Q: The target is a porin from Acidithiobacillus: MNHNALGNESQIYGVDYEYSAGPWMIEPYFQYMHTPKAPLLGVTHAFDNYGGALLADYSFTNTVSLGARAEYLEVGGKPGEKLNSAAIGLTDLPADSHAWSITLTPTYQSGGFFARAELSYVTASCPTGYGFSGANGTNTTQLRGMVETGFMF

The starting nanobody, numbered sequentially along its chain, is: QVQLQESGGGLVQAGGSLRLSCAASGSSISTYIMGWYRQAPGKQRELVAHSVGEFFASYADSVKGRFTISRDNAKNTVYLQMNSLKPEDTAVYYCNARDEYPPRGSPDYWGQGTQVTVSS

Modelled complex:
Amino acid sequence: MNHNALGNESQIYGVDYEYSAGPWMIEPYFQYMHTPKAPLLGVTHAFDNYGGALLADYSFTNTVSLGARAEYLEVGGKPGEKLNSAAIGLTDLPADSHAWSITLTPTYQSGGFFARAELSYVTASCPTGYGFSGANGTNTTQLRGMVETGFMF
Amino acid sequence: QVQLQESGGGLVQAGGSLRLSCAASGSSISTYIMGWYRQAPGKQRELVAHSVGEFFASYADSVKGRFTISRDNAKNTVYLQMNSLKPEDTAVYYCNARDEYPPRGSPDYWGQGTQVTVSS
């Protein structure tokens, strides 16, 4: 049965702050989401989702910088229940999951040209039978790499 | 540089569902705040939902409980599941990407939009 209990009943609270000084940009972020129970939709206990992120960028020179993001999410509720039973991936992990990620993003930019790489590692601990990657989204880890180039004027 | 292509729009009766997709190319979306916006004729473009990083999403009050944004960073794609559609959801829906670590001069990137029409 597909359902979505994120509705008008979910309450999302978040704060973020950006600090920039010298070569640093740092942005902590926090989010809390409360979703009341909705038994007719298969959600028998309220969800309390806690999470946050720390984003940072360090400029080594005018042309070279390194970005980093770390994220954490904890999903509270009745183990195994999902707010959106049709969702796959990390945006609707089942209750009693926790997950974290680390992404590194070195960037080169000179004039209008830029080149940037990304390496991401994501992991989750979920109730048995749930995951977020692989062919059916059942793996509990994911590693990604990417390179981008382009011009900005 | 990101190219964004929306798909999945169409005509649907009130109470129905649609799933929009936004395929990104030219760059990884994992460092982007991905969003869905909509614009009805004669109205300002408005935010529908944001997806941030791997785990976080937020929604406009008018769509909470009916719409779900999700992203698959490995497939470089963002989705908007729209349930319990109402005639007031009729609009062109746009995918948006804003870089978390923008190179100097980097703009927001927009798709061309996909029409969603909800009939009574």

A: All structures and binding effects here are computed, not measured.

Q: What do S28T, Y32L and P103M do to the nanobody?

A: Predicted binding is essentially unchanged, so the start remains the running best. In a shifted pose, binder Met103 reaches beyond target Phe114 to Thr107, Gln109, Arg116 and Met152. However, binder positions 28 and 32 lose their hydrogen bonds to target Glu118 and Arg116, so gains and losses may cancel.

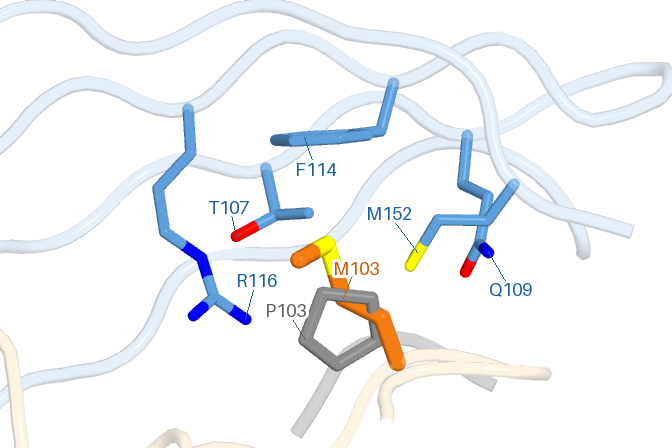
P103M, with the old side chain gray, the new one orange, and target Thr107, Gln109, Phe114, Arg116 and Met152 blue. These views use one predicted model apiece and draw its polar contacts as dashes; the text goes by what most predictions agree on, which may be fewer bonds.

Q: How about V52I, F55L and S58M in CDR2?

A: The calculation favors this design, which becomes the running best. The pose shifts, and two previously marginal positions engage: binder Ile52 rests against target Tyr29, and Met58 against target Gly14, Tyr29 and Gln31. Binder Leu55 keeps phenylalanine's contacts with target Ala99, Trp100, Ser101 and Val122, while its backbone gains hydrogen bonds to target Glu71 and Leu90. Broader nonpolar packing may help, though the replacements cannot be credited separately.

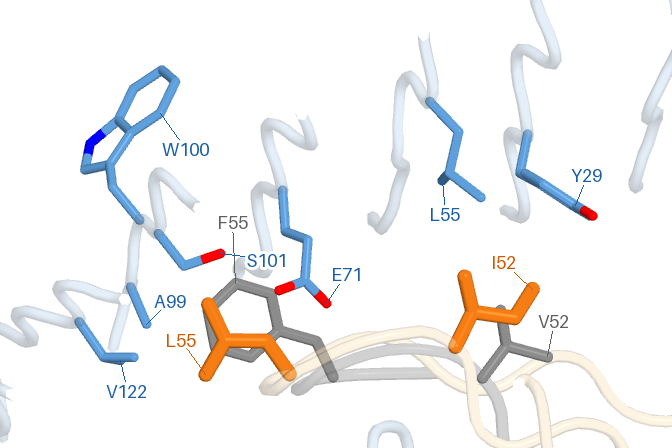
F55L and V52I near target Tyr29, Glu71, Ala99, Trp100 and Val122.

Q: And S28Y with L55E on that design?

A: It is far less likely to bind, by the model. Binder Tyr28 adds packing against target Met146 and Glu148. Binder Glu55 hydrogen-bonds to target Thr91 but abandons leucine's contacts with target Ala99, Trp100, Ser101 and Val122. A carboxylate probably suits this largely nonpolar patch poorly, especially beside target Glu71.

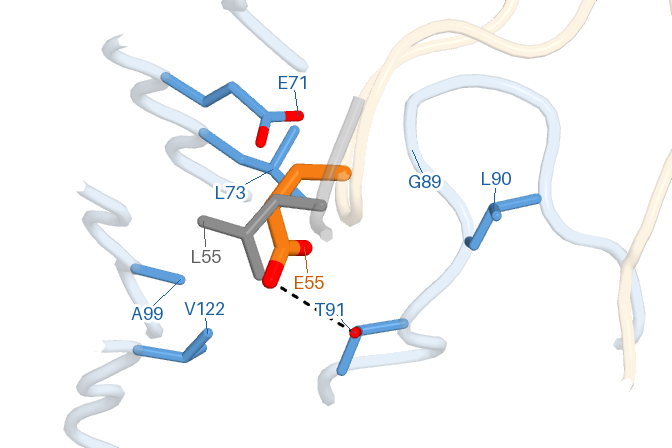
L55E among target Glu71, Leu90, Thr91, Ala99 and Val122.

Q: What happens with E54F and R104L?

A: Predicted binding is reduced. Binder Phe54 still touches target Ser120 and Val122, but cannot make glutamate's hydrogen bond to Ser120 or salt bridge with target Arg144. Binder Leu104 meets target Thr107, Gln109 and Phe114, where arginine had no stable partner. The lost polar contacts may matter, but either replacement could be responsible.

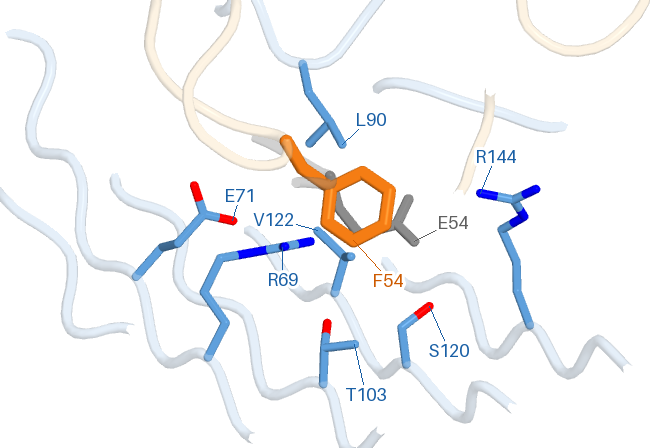
E54F with target Glu71, Ser120, Val122 and Arg144.

Q: What about G53T, F56V and S106A?

A: The combination is computed to be unfavorable. Binder Thr53 presses on target Arg69 and Glu71, which glycine only grazed, and Ala106 settles against target Met152. Binder Val56 retains only target Gly52 from a patch that included Tyr29, Phe30 and Gln31. Binder positions 54 and 56 both lose backbone hydrogen bonds to target Glu71, so the branched side chains may disturb the loop's fit.

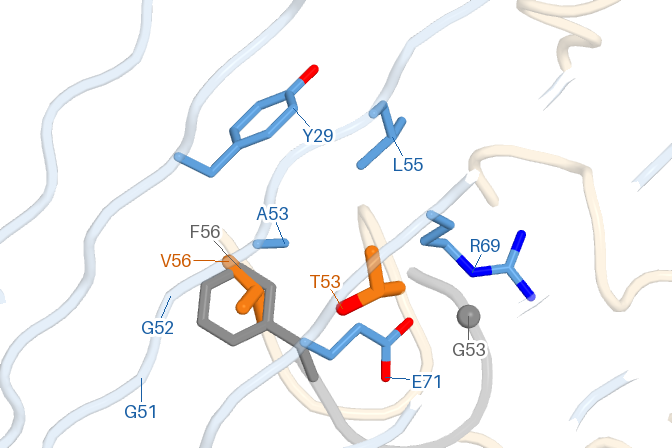
F56V and G53T near target Tyr29, Gly52, Arg69 and Glu71.

Q: How does the design with S27H, S51F and L55H fare?

A: The calculation strongly disfavors it and finds no reliable binding arrangement. Previously, binder Ser27 hydrogen-bonded to target Glu148, Ser51 touched target Leu90, and Leu55 lay against target Ala99 and Val122. Crowding or a polar histidine on that patch could be the cause, but there are no dependable new contacts to check.

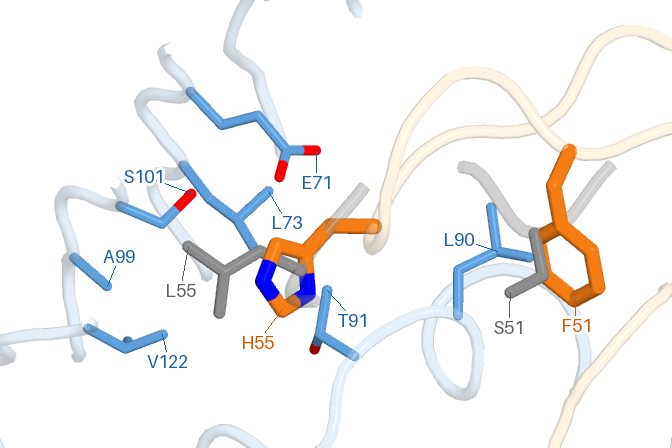
L55H and S51F with target Glu71, Leu90, Ala99 and Val122.

Q: And D99W with P103G in CDR3?

A: This design is less likely to bind, by the model. Binder Trp99 trades aspartate's salt bridge with target Arg116 for packing on Arg116 and Thr105. The pose shifts, and binder Thr31 also loses Arg116. Binder Gly103 gives up proline's faint contacts and may loosen the loop.

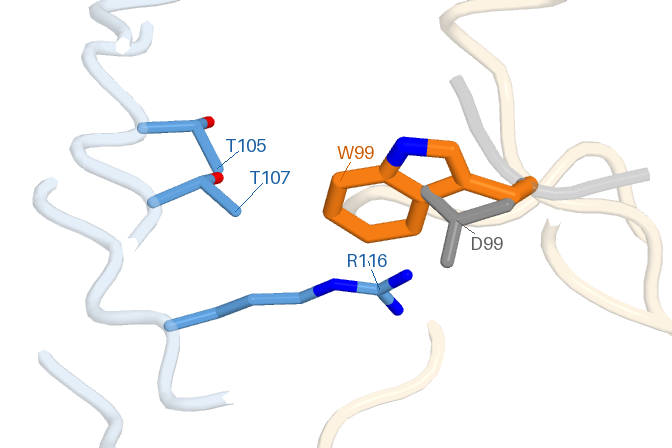
D99W beside target Thr105, Thr107 and Arg116.

Q: What does S27N do alone?

A: Predicted binding stays about the same, and the replacement is not kept. Binder Asn27 preserves serine's hydrogen bond to target Glu148 and adds some packing there. Either small polar side chain seems adequate.

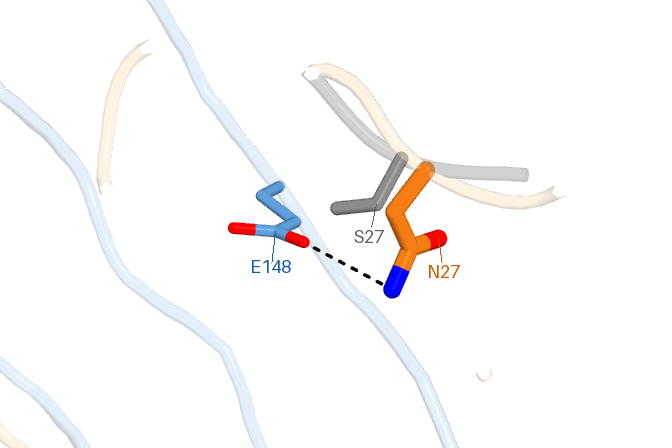
S27N next to target Glu148.

Q: And R104N alone?

A: It is computed to be highly unfavorable. Neither arginine nor asparagine at binder position 104 holds a lasting target contact, so local contacts do not explain this. The pose shifts and binder Glu54 loses target Ser120, suggesting an indirect effect.

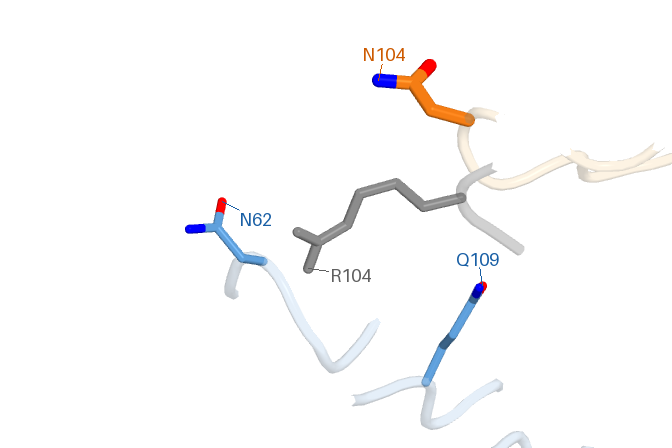
R104N with target Asn62 and Gln109.

Q: What comes of G53N with D99E?

A: Predicted binding is sharply reduced, and the model cannot place the nanobody with confidence. Binder Gly53 lay near target Arg69, Glu71 and Leu90, where asparagine may not fit. Binder Glu99 keeps aspartate's charge, but its extra length could upset the salt bridge with target Arg116.

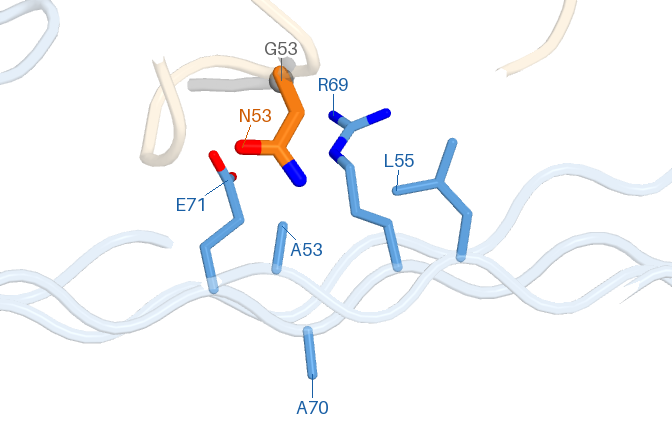
G53N laid onto the earlier design's pose, near target Ala53, Arg69 and Glu71.

Q: How about F56D?

A: The calculation is roughly neutral, and the running best stands. Binder Asp56 loses the ring's broad packing around target Tyr29 and Gln31 and brings a like charge near target Glu71. Yet it keeps the backbone hydrogen bond to Glu71 and adds a hydrogen bond to the backbone of target Gly52. These may compensate, and the ring appears dispensable.

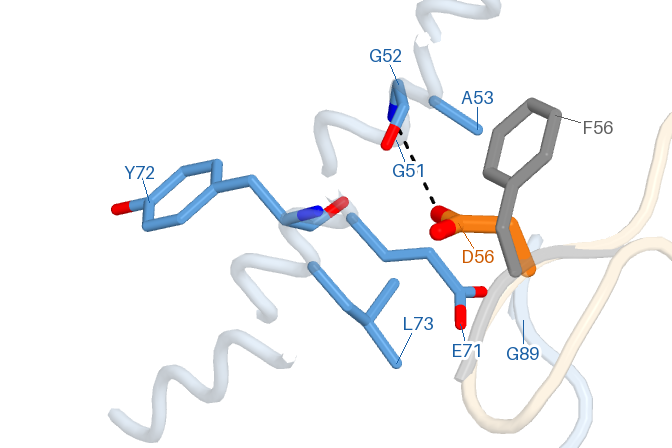
F56D among target Gly51, Gly52, Ala53 and Glu71.

Q: And G53D with D99E?

A: The pair is strongly disfavored by the calculation, again without a trustworthy pose. Binder Asp53 would add bulk and negative charge near target Glu71. Both this design and the G53N design carry D99E, however, so losing glycine cannot be separated from altering the binder's partner for target Arg116.

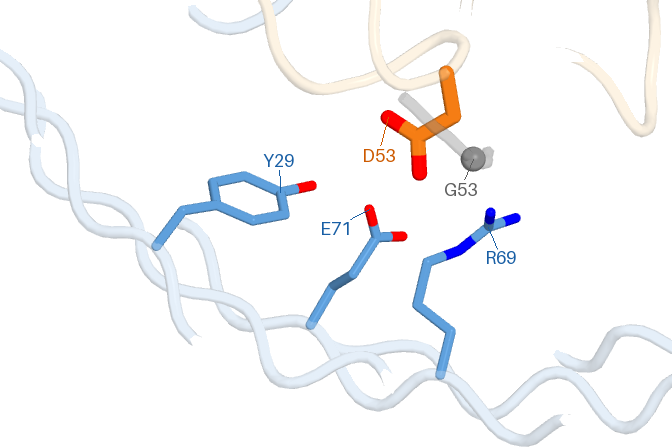
G53D with target Tyr29, Arg69 and Glu71.

Q: What does Y101F do?

A: Predicted binding is improved, making this the running best. Binder Phe101 loses tyrosine's hydrogen bond to the backbone of target Ala68. It keeps target Met25, Asp57, Gly67 and Thr105 and now also packs against target Leu55 and Ala68. Removing the hydroxyl probably lets the ring sit better on this surface.

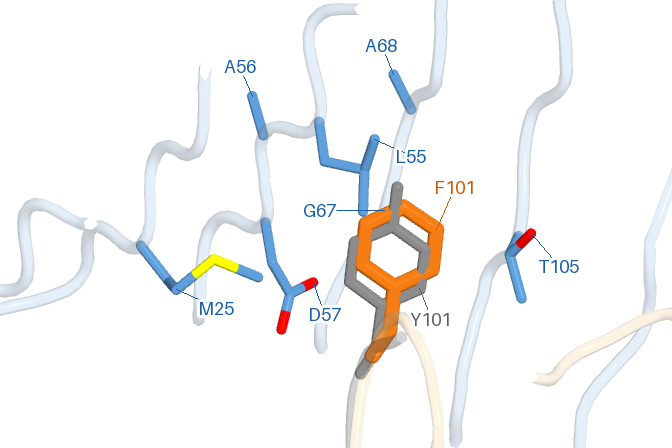
Y101F among target Met25, Leu55, Asp57, Gly67, Ala68 and Thr105.

Q: How does I52M fare on that design?

A: It makes the nanobody less likely to bind, by the model. Binder Met52 touches target Tyr29 just as isoleucine did, but binder Leu55 loses target Val122, and binder Thr31 no longer packs against target Arg116. The stiffer, branched isoleucine may support the loop better.

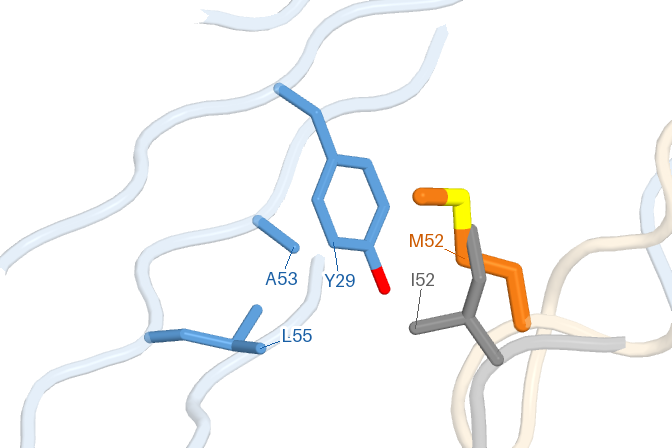
I52M near target Tyr29, Ala53 and Leu55.

Q: What about A57N, Y59D and P107A?

A: Together they are computed to be unfavorable. Binder Asn57 keeps alanine's backbone hydrogen bond to target Gln31, while Asp59 loses tyrosine's contacts with target Gln31 and Ala87. Binder position 107 has no persistent contact either way. The pose shifts and binder Thr31 leaves target Arg116 and Met146, which may contribute.

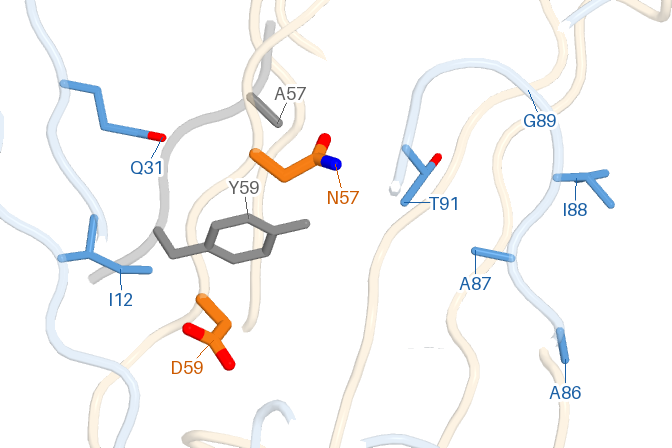
Y59D and A57N near target Ile12, Gln31 and Ala87.

Q: And Y59D with E100A?

A: This design is more likely to bind, by the model, and both replacements are kept. Binder Asp59 loses packing on target Ala87 but retains the backbone hydrogen bond to target Gln31. Binder Ala100 gives up a salt bridge with target Arg69 but also removes a like charge near target Glu118. Binder Ile52 and Gly53 gain backbone hydrogen bonds to target Arg69 and Glu71, respectively. Less repulsion and a better seated CDR2 may explain the gain, though neither replacement was tried alone.

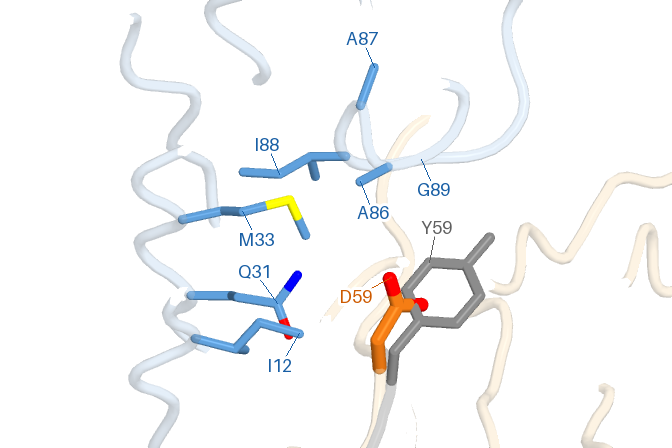
Y59D with target Ile12, Gln31, Ala87 and Ile88.

Q: Which design is best overall?

A: The one carrying V52I, F55L, S58M, Y59D, E100A and Y101F. Its predicted binding is greatly improved over the start, and its interface is modelled confidently: QVQLQESGGGLVQAGGSLRLSCAASGSSISTYIMGWYRQAPGKQRELVAHSIGELFAMDADSVKGRFTISRDNAKNTVYLQMNSLKPEDTAVYYCNARDAFPPRGSPDYWGQGTQVTVSS

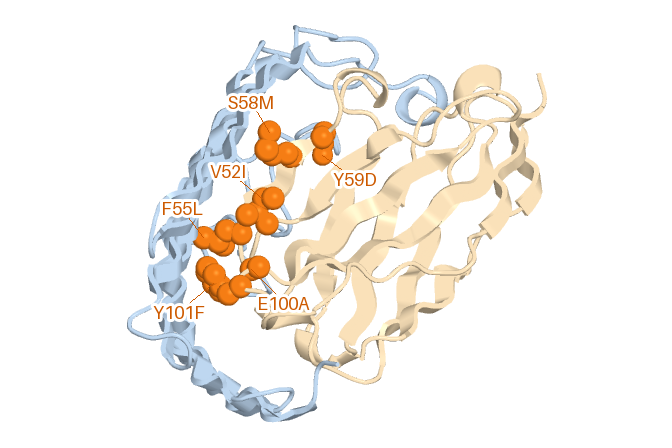
The final complex, with the target pale blue, the binder pale orange, and side chains that differ from the start as orange spheres.

Q: What does this target want from a binder?

A: The predictions favor a CDR2 whose backbone hydrogen-bonds to target Arg69, Glu71 and Gln31, surrounded by nonpolar side chains: binder Ile52 and Met58 at target Tyr29, and binder Leu55 at target Ala99, Trp100 and Val122. Binder position 56 accepts phenylalanine or aspartate. In CDR3, they favor phenylalanine over tyrosine at binder position 101, against target Leu55 and Ala68.

The favored polar contacts pair binder Glu54 with target Arg144, binder Asp99 with target Arg116, and a small hydrogen-bond donor at binder position 27 with target Glu148. Not every salt bridge is needed, as binder Ala100 shows.

On the binder, the predictions argue against methionine at 52 and asparagine at 104. With less certainty, because these replacements came in combinations, they also discourage charged or polar side chains at 55 and replacing Gly53, Glu54 or Asp99.